Client: What surface does this minibinder cover on its target, a DUF2442 domain-containing protein from Campylobacterales?

Target: MMLSIIKAEYLDSYKLSIEFSDGRSGIVDLESMVKSFKPFHSLQNKNLFSKFEVDYTIRWSDELDIAPEYLYFKAFENDQNLKPLFDEWGYVA

Starting binder: MSILELRRRAMRLIRRLEEEGIEISEEVYEAAREYERFRREHAPPSGSALELSPEERRKLRRLAERLLELVEEQAERR

Backbone model:
């Protein structure tokens, strides 16, 4: 099975509640992404941020989506058991 | 068709095959992993295609096309 997003719900601010294909759920805070990465700067507008679509991952336009592994990392970055996986993906907590 | 549309179409077909009880081949999973690895490595951290050079976008498109081709081949042979 590939890692994918099953459901996502806007909570407030830049936070999403996400259910992943492995059955785990978590809250993801994307504030640093929308403020720090140029392609995502327009999403600082919360009306735009909250109007995403879900297919296998979260997308905001035909050209702007986000890797499901990054969402997984942001949801579970404090889980010590997942550190080898995050290291393999090239993410550092 | 955009890169993201190609990728989404491949996933929808994968889910269709899974709903029919068909086991997805390892070759399809390998192609999907290659797509995601490429974008993590060349557009960290988010994997956004908008962070890619034109040459990198062309490569990502070919990876998405390859994934879709493999899934379509499996669907035809079931």
């Amino acid at each position: 099975m590939m890692l994918s997003i099953i459901k996502a719900e806007y909570l407030d601010s830049y936070k999403l509640s996400i259910e992943f294909s492995d059955g785990r759920s978590g809250i993801v805070d994307l504030e640093s992404m929308v403020k720090s990465f140029k392609p995502f700067h327009s999403l600082q507008n919360k009306n735009l941020f909250s109007k995403f679509e879900v297919d296998y991952t979260i997308r905001w336009s035909d050209e702007l989506d986000i890797a499901p592994e990054y969402l997984y990392f942001k949801a579970f970055e404090n889980d010590q058991n997942l550190k080898p996986l995050f290291d393999e993906w090239g993410y550092v907590a | 068709m955009s890169i993201l549309e190609l990728r989404r179409r491949a996933m929808r077909l994968i889910r269709r095959l899974e709903e029919e009880g068909i086991e997805i081949s390892e070759e399809v999973y390998e192609a999907a992993r290659e797509y995601e690895r490429f974008r993590r490595e060349h557009a960290p951290p988010s994997g956004s295609a908008l962070e890619l050079s034109p040459e990198e976008r062309r490569k990502l498109r070919r990876l998405a096309e390859r994934l879709l081709e493999l899934v379509e081949e499996q669907a035809e042979r079931r």

Consultant: Two binder helices lie across the target's Met2, Tyr56 and an acidic stretch from Asp62 to Glu69. A binder loop reaches the target's aromatic patch of Phe37, Phe40 and Tyr70. All structures and outcomes here are computed, not measured.

Client: What happens if the binder changes leucine 4 to proline and serine 48 to asparagine?

Consultant: Leu4, in the first helix, rests against target residues Asp62 through Asp65, and the loop's Ser48 against target Phe40. The design ranks far lower. Pro4 keeps only Glu63, while Asn48 adds hydrogen bonds to the target backbone. Lost packing may matter, but neither edit is isolated.

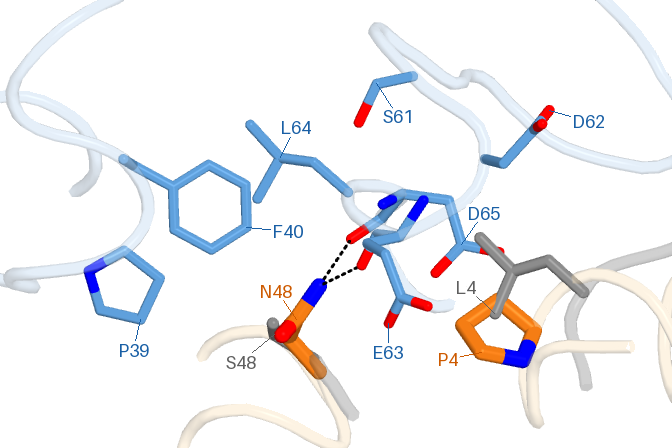
Leucine 4 to proline and serine 48 to asparagine near target Phe40 and Glu63, with old side chains gray, new ones orange and target residues blue. Here and below, any dashes link polar atoms that lie close in one sampled model; the description keeps to bonds found in a majority of the models.

Client: And alanine 32 to methionine with glutamate 36 to tyrosine?

Consultant: In the second helix, Ala32 touches target Met2 and Glu36 hydrogen-bonds to target Tyr56. This is a large predicted loss. Both replacements lean on Tyr56, which loses its hydrogen bonds to the binder, so the added bulk may crowd it.

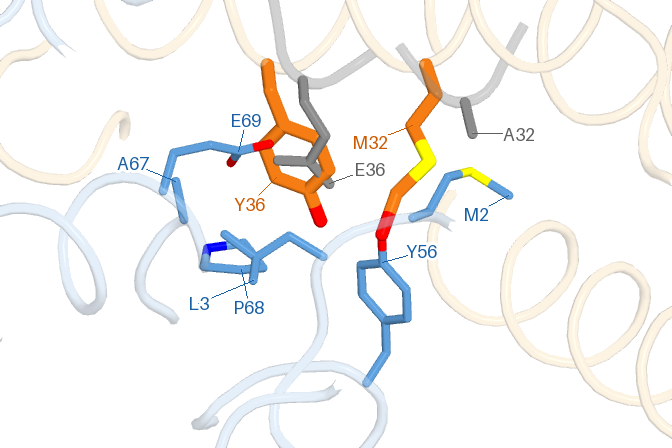
Alanine 32 to methionine and glutamate 36 to tyrosine, near target Met2 and Tyr56.

Client: What about proline 44 to methionine and proline 45 to alanine?

Consultant: In the loop, Pro44 grazes target Phe37, while Pro45 meets target Phe37 and Tyr70 and bonds through its backbone to target Tyr91. Predicted binding is much weaker. Met44 finds no lasting partner and Ala45 drops that bond. Removing both prolines probably loosens the loop.

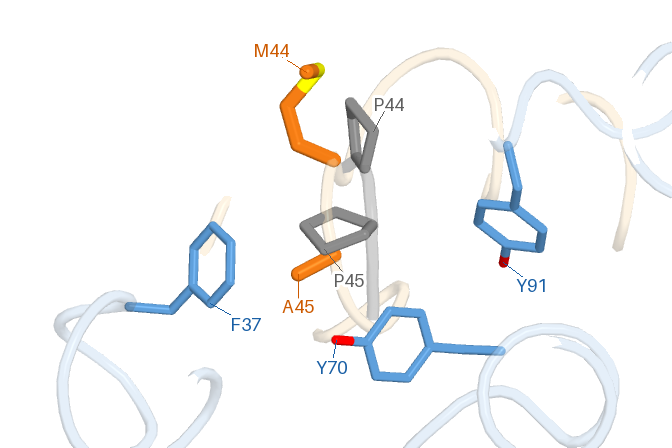
Proline 44 to methionine and proline 45 to alanine, by target Phe37, Tyr70 and Tyr91.

Client: Arginine 15 to histidine, with leucine 50 to histidine?

Consultant: Arg15, in the first helix, bonds to target Asp55's backbone, and the loop's Leu50 nestles against target Pro39, Glu63 and Leu64. The pair ranks much lower. His15 loses the bond, and His50 bonds to Glu63's backbone but leaves Leu64, which may prefer a nonpolar neighbor.

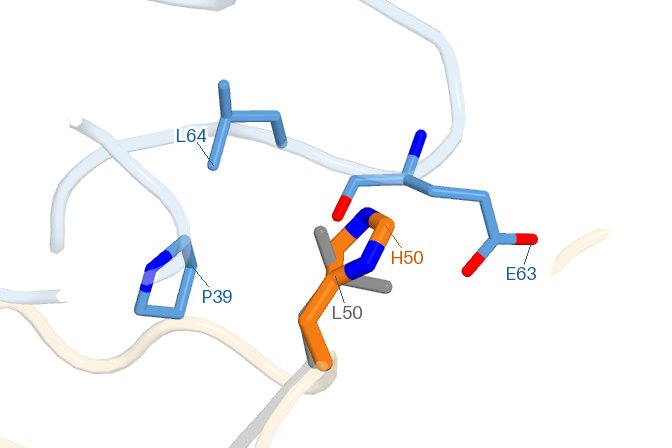
Leucine 50 to histidine, beside target Pro39, Glu63 and Leu64.

Client: How does serine 2 to valine fare?

Consultant: Ser2, ahead of the first helix, only brushes target Asp62. The design ranks lower. Val2 makes no stable contact, and the contacts don't explain the drop.

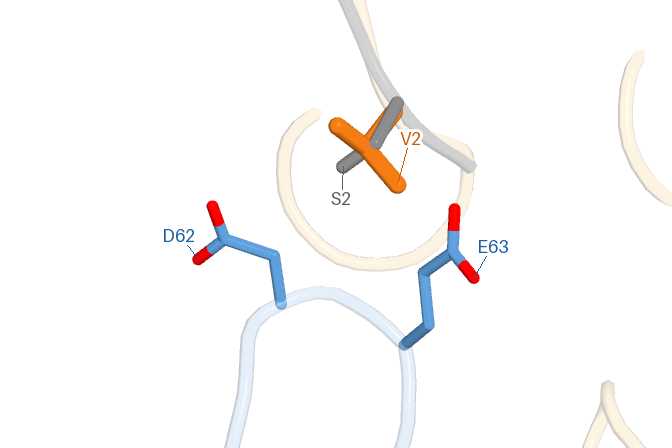
Serine 2 to valine, near target Asp62 and Glu63.

Client: And methionine 11 to histidine?

Consultant: Met11, in the first helix, touches target Met2 and Tyr56. This is a predicted gain and becomes the best design so far. His11 keeps only Tyr56, while binder Arg12 gains a salt bridge to target Asp55 as binder Arg15 lets go. The helix may settle more favorably.

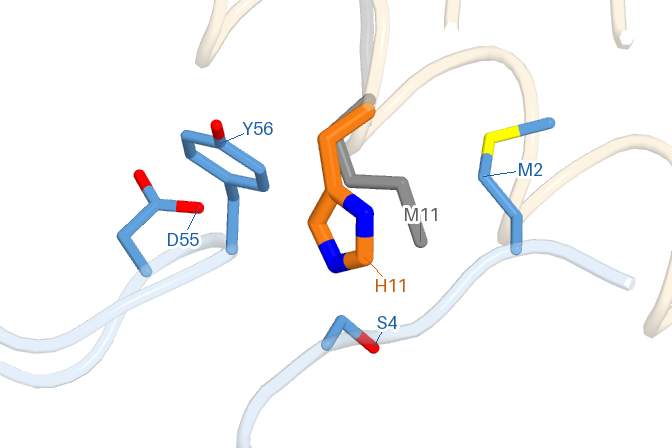
Methionine 11 to histidine, near target Met2, Asp55 and Tyr56.

Client: From there, histidine 11 to glutamate and proline 45 to methionine?

Consultant: His11 lies against target Tyr56, and Pro45 engages target Phe37, Tyr70 and Tyr91. The design is predicted to bind far worse. Glu11 still meets Tyr56, but Met45 retains only Phe37. A looser loop or extra negative charge near target acids could be responsible.

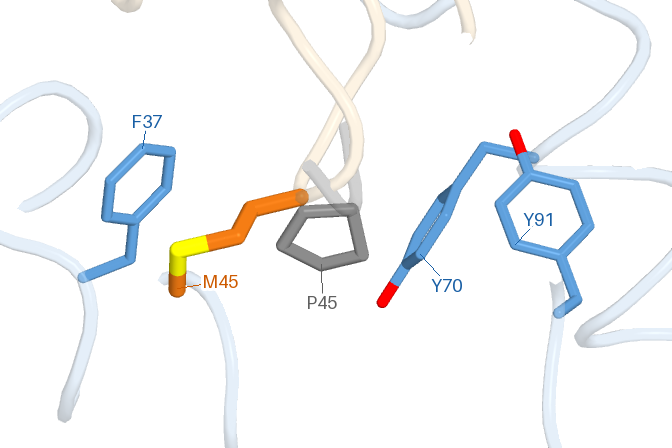
Proline 45 to methionine, by target Phe37, Tyr70 and Tyr91.

Client: What of leucine 4 to serine and glutamate 36 to asparagine?

Consultant: Leu4 covers target Asp62 through Asp65, and Glu36 bonds to target Tyr56. The predicted loss is large. Ser4 and Asn36 hydrogen-bond to target Asp65 and Glu69 respectively, apparently a poor exchange for the old contacts.

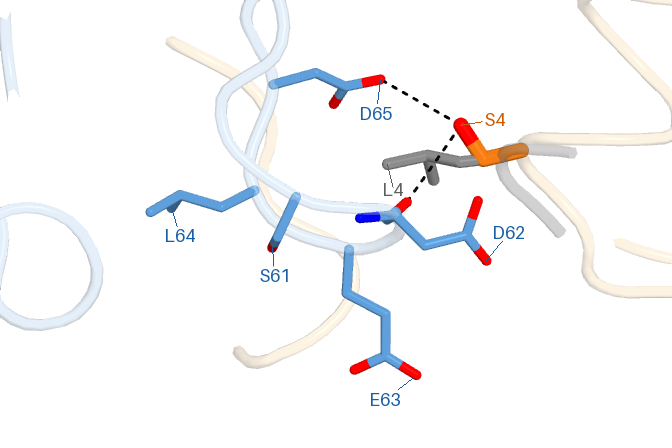
Leucine 4 to serine, beside target Asp62 through Asp65.

Client: Arginine 8 to tyrosine, with glutamate 51 to threonine?

Consultant: Arg8, in the first helix, pairs with target Asp62 but sits near the target's positive Arg59. The loop's Glu51 touches target Pro39. The ranking is about level, so neither edit is kept. Tyr8 bonds to target Asp65 and Thr51 also reaches target Phe37, perhaps offsetting the lost salt bridge.

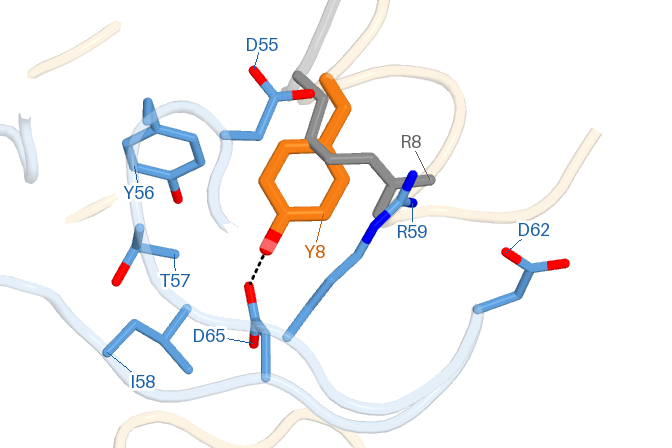
Arginine 8 to tyrosine, among target Arg59, Asp62 and Asp65.

Client: How about serine 46 to proline?

Consultant: Ser46, in the loop, touches target Phe40 and shares a backbone hydrogen bond with target Ala67. Predicted binding is weaker. Pro46 keeps both and reaches more of the aromatic patch, but binder Pro45 loses target Phe37. The rigid ring may displace its neighbor.

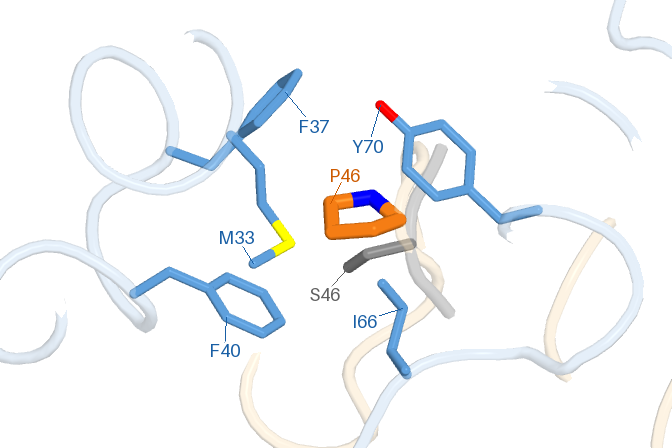
Serine 46 to proline, among target Phe37, Phe40 and Tyr70.

Client: And tyrosine 29 to methionine together with serine 46 to proline?

Consultant: Tyr29, in the second helix, covers target Met1 and Met2, while Ser46 holds target Phe40 and Ala67. This also ranks below the best design so far. Met29 keeps its partners, but binder Pro45 loses target Phe37 and its bond to Tyr91, again suggesting a distorted loop.

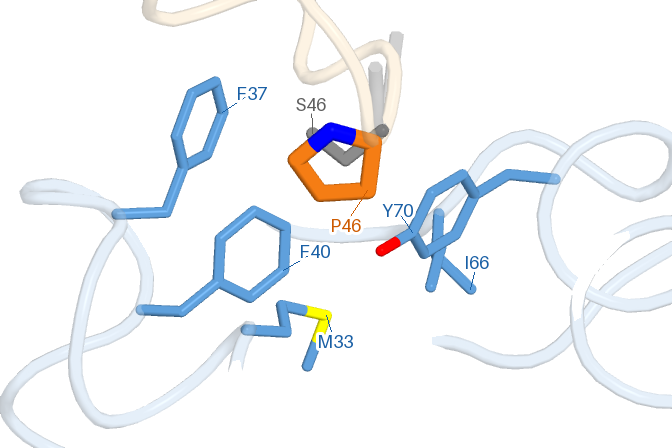
Serine 46 to proline, near target Met33, Phe37 and Ile66.

Client: What does arginine 39 to lysine do?

Consultant: Arg39, in the second helix, bonds to target Tyr56, pairs with target Asp65 and touches target Ala67. The design ranks far lower. Lys39 keeps only the salt bridge, so arginine's broad, hydrogen-bonding tip seems to matter beyond its charge.

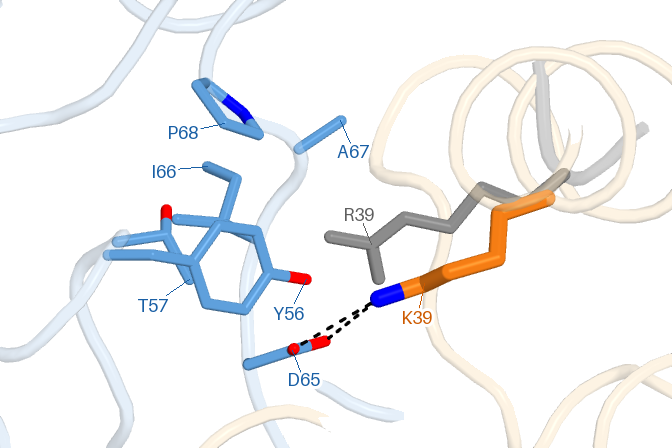
Arginine 39 to lysine, near target Tyr56, Asp65 and Ala67.

Client: And arginine 39 to glutamate?

Consultant: Arg39 starts with those same partners, and the result is a large predicted loss. Glu39 holds none of them, plausibly because the target's acids repel it.

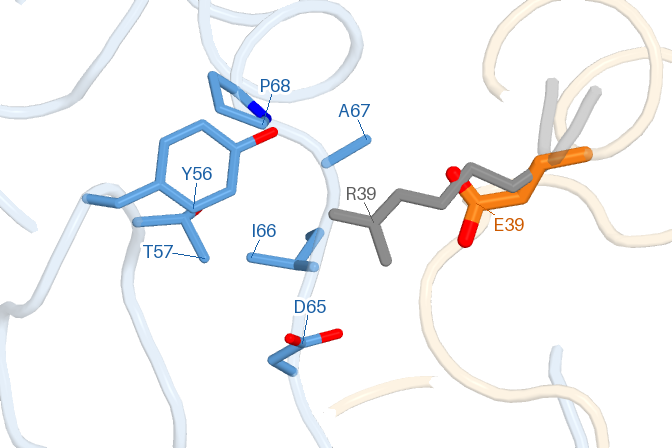
Arginine 39 to glutamate, near target Tyr56, Asp65 and Ala67.

Client: What about leucine 4 to proline with alanine 49 to valine?

Consultant: Leu4 spans target Asp62 through Asp65, while the loop's Ala49 has no regular partner. The design ranks higher, and both edits carry forward. Pro4 touches target Glu63, Val49 skims it, and binder Ser2 now bonds to target Asp62. Proline often suits a helix's start and may reposition Ser2. Its earlier pairing with Asn48 ranks far lower, though, so context appears decisive.

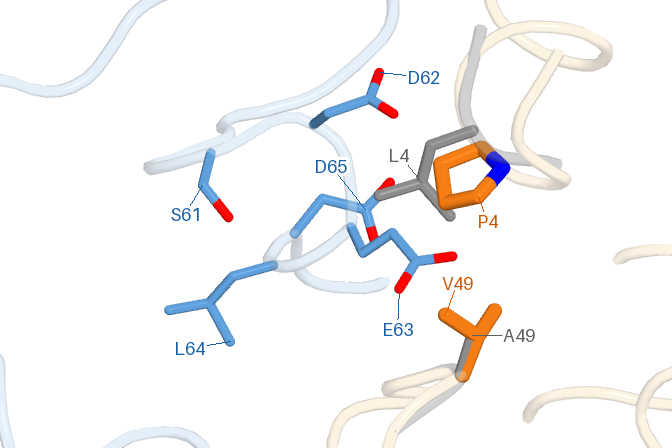
Leucine 4 to proline and alanine 49 to valine, near target Asp62 and Glu63.

Client: Glutamate 36 to aspartate, with glutamate 51 to methionine?

Consultant: Glu36 bonds to target Tyr56 near the like-charged target Glu69, and Glu51 touches target Pro39. This is predicted to bind more tightly, making it the best design so far. Asp36 loses the bond and stays near Glu69, while Met51 keeps Pro39. Methionine may suit that nonpolar ring better, but the credit can't be divided.

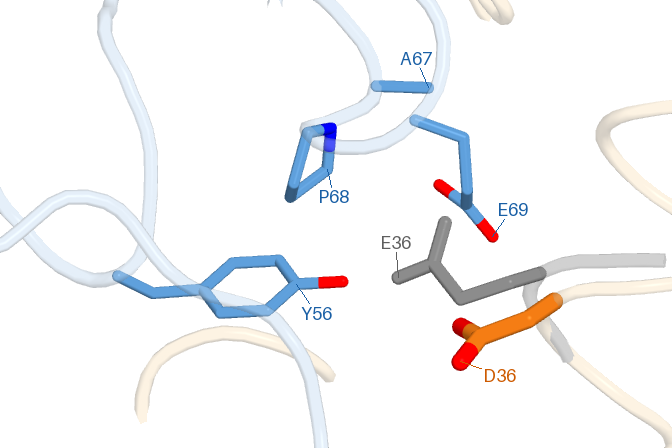
Glutamate 36 to aspartate, near target Tyr56 and Glu69.

Client: And glutamate 18 to lysine?

Consultant: Glu18, in the first helix, has no consistent target contact. Predicted binding is essentially unchanged, and the edit is dropped. Lys18 is equally unengaged, which probably explains it.

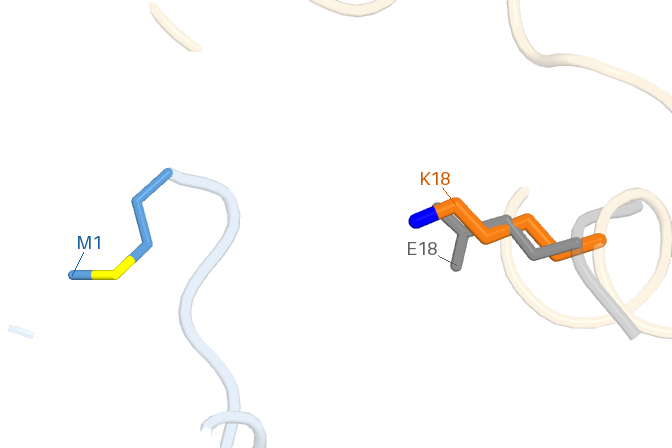
Glutamate 18 to lysine, with target Met1.

Client: How do proline 4 to alanine and serine 46 to proline fare?

Consultant: Pro4 touches target Glu63, and Ser46 holds target Phe40 and Ala67. They rank much lower. Ala4 keeps Glu63 and Pro46 broadens its contacts, but binder Pro45 again loses target Phe37 and the Tyr91 bond. Loop distortion is plausible, though Ala4 may contribute.

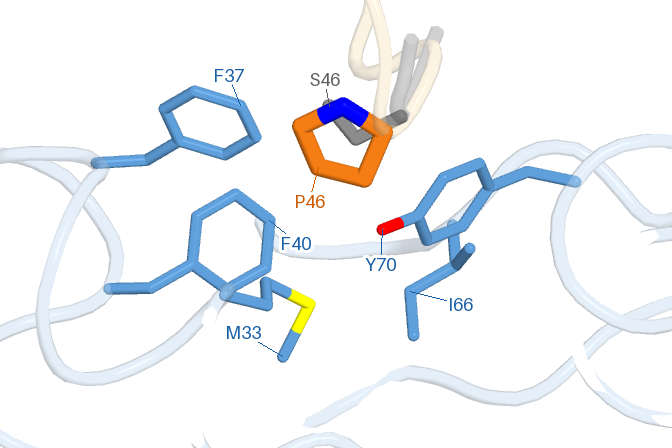
Serine 46 to proline, against target Phe37, Phe40 and Tyr70.

Client: Proline 4 to leucine, with histidine 11 to glutamine?

Consultant: Pro4 meets target Glu63, and His11 target Tyr56. Predicted binding is far worse. Leu4 regains its wider packing and Gln11 keeps Tyr56, but binder Ser2 loses target Asp62 and Glu63. That, or losing histidine's ring, may be the cost.

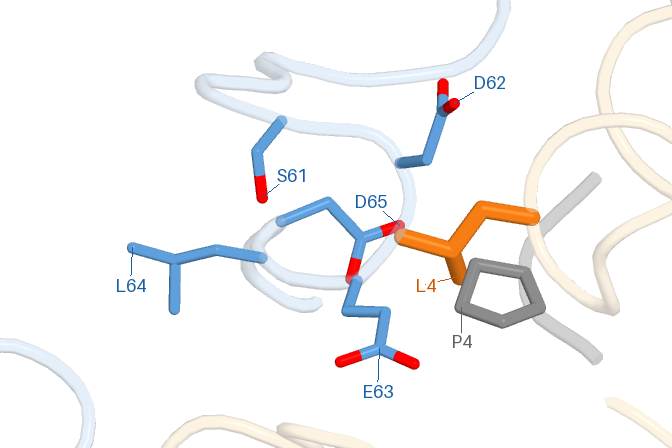
Proline 4 to leucine, beside target Asp62 through Asp65.

Client: Which design is best overall?

Consultant: The one with Pro4, His11, Asp36, Val49 and Met51. It ranks far above the start, and its interface is predicted with confidence.

Its sequence: MSIPELRRRAHRLIRRLEEEGIEISEEVYEAAREYDRFRREHAPPSGSVLMLSPEERRKLRRLAERLLELVEEQAERR

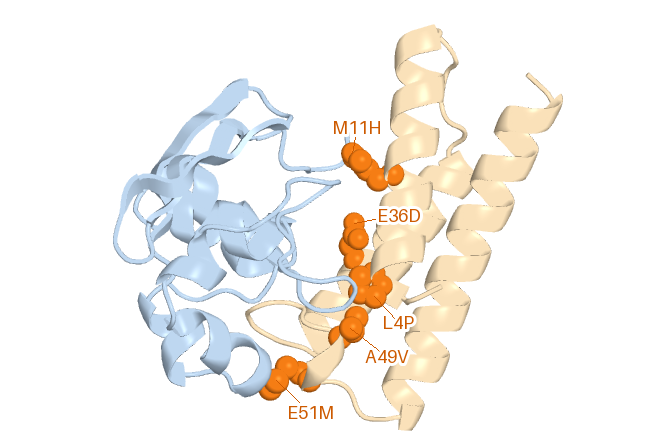
The final complex, with the target pale blue, the binder pale orange and changed side chains as orange spheres.

Client: So what does this target want from a binder?

Consultant: The predictions favor arginines facing its acids, at binder positions 8, 12, 39 and 40. The evidence is clearest for Arg39, which also bonds to target Tyr56, whereas position 8 appears to tolerate tyrosine. Histidine is preferred to methionine at 11, and serine to valine at 2. In the binder loop, they favor Pro45 and Ser46 on the aromatic patch, with their backbone bonds intact, and nonpolar Leu50 and Met51 by target Pro39. Binder Pro4, Val49, Asp36 and Met51 are supported only in combination.

They disfavor lysine or glutamate at 39, proline at 46, combined bulk at 32 and 36, and the paired edits that remove Pro45. Extra contacts alone do not ensure a predicted gain.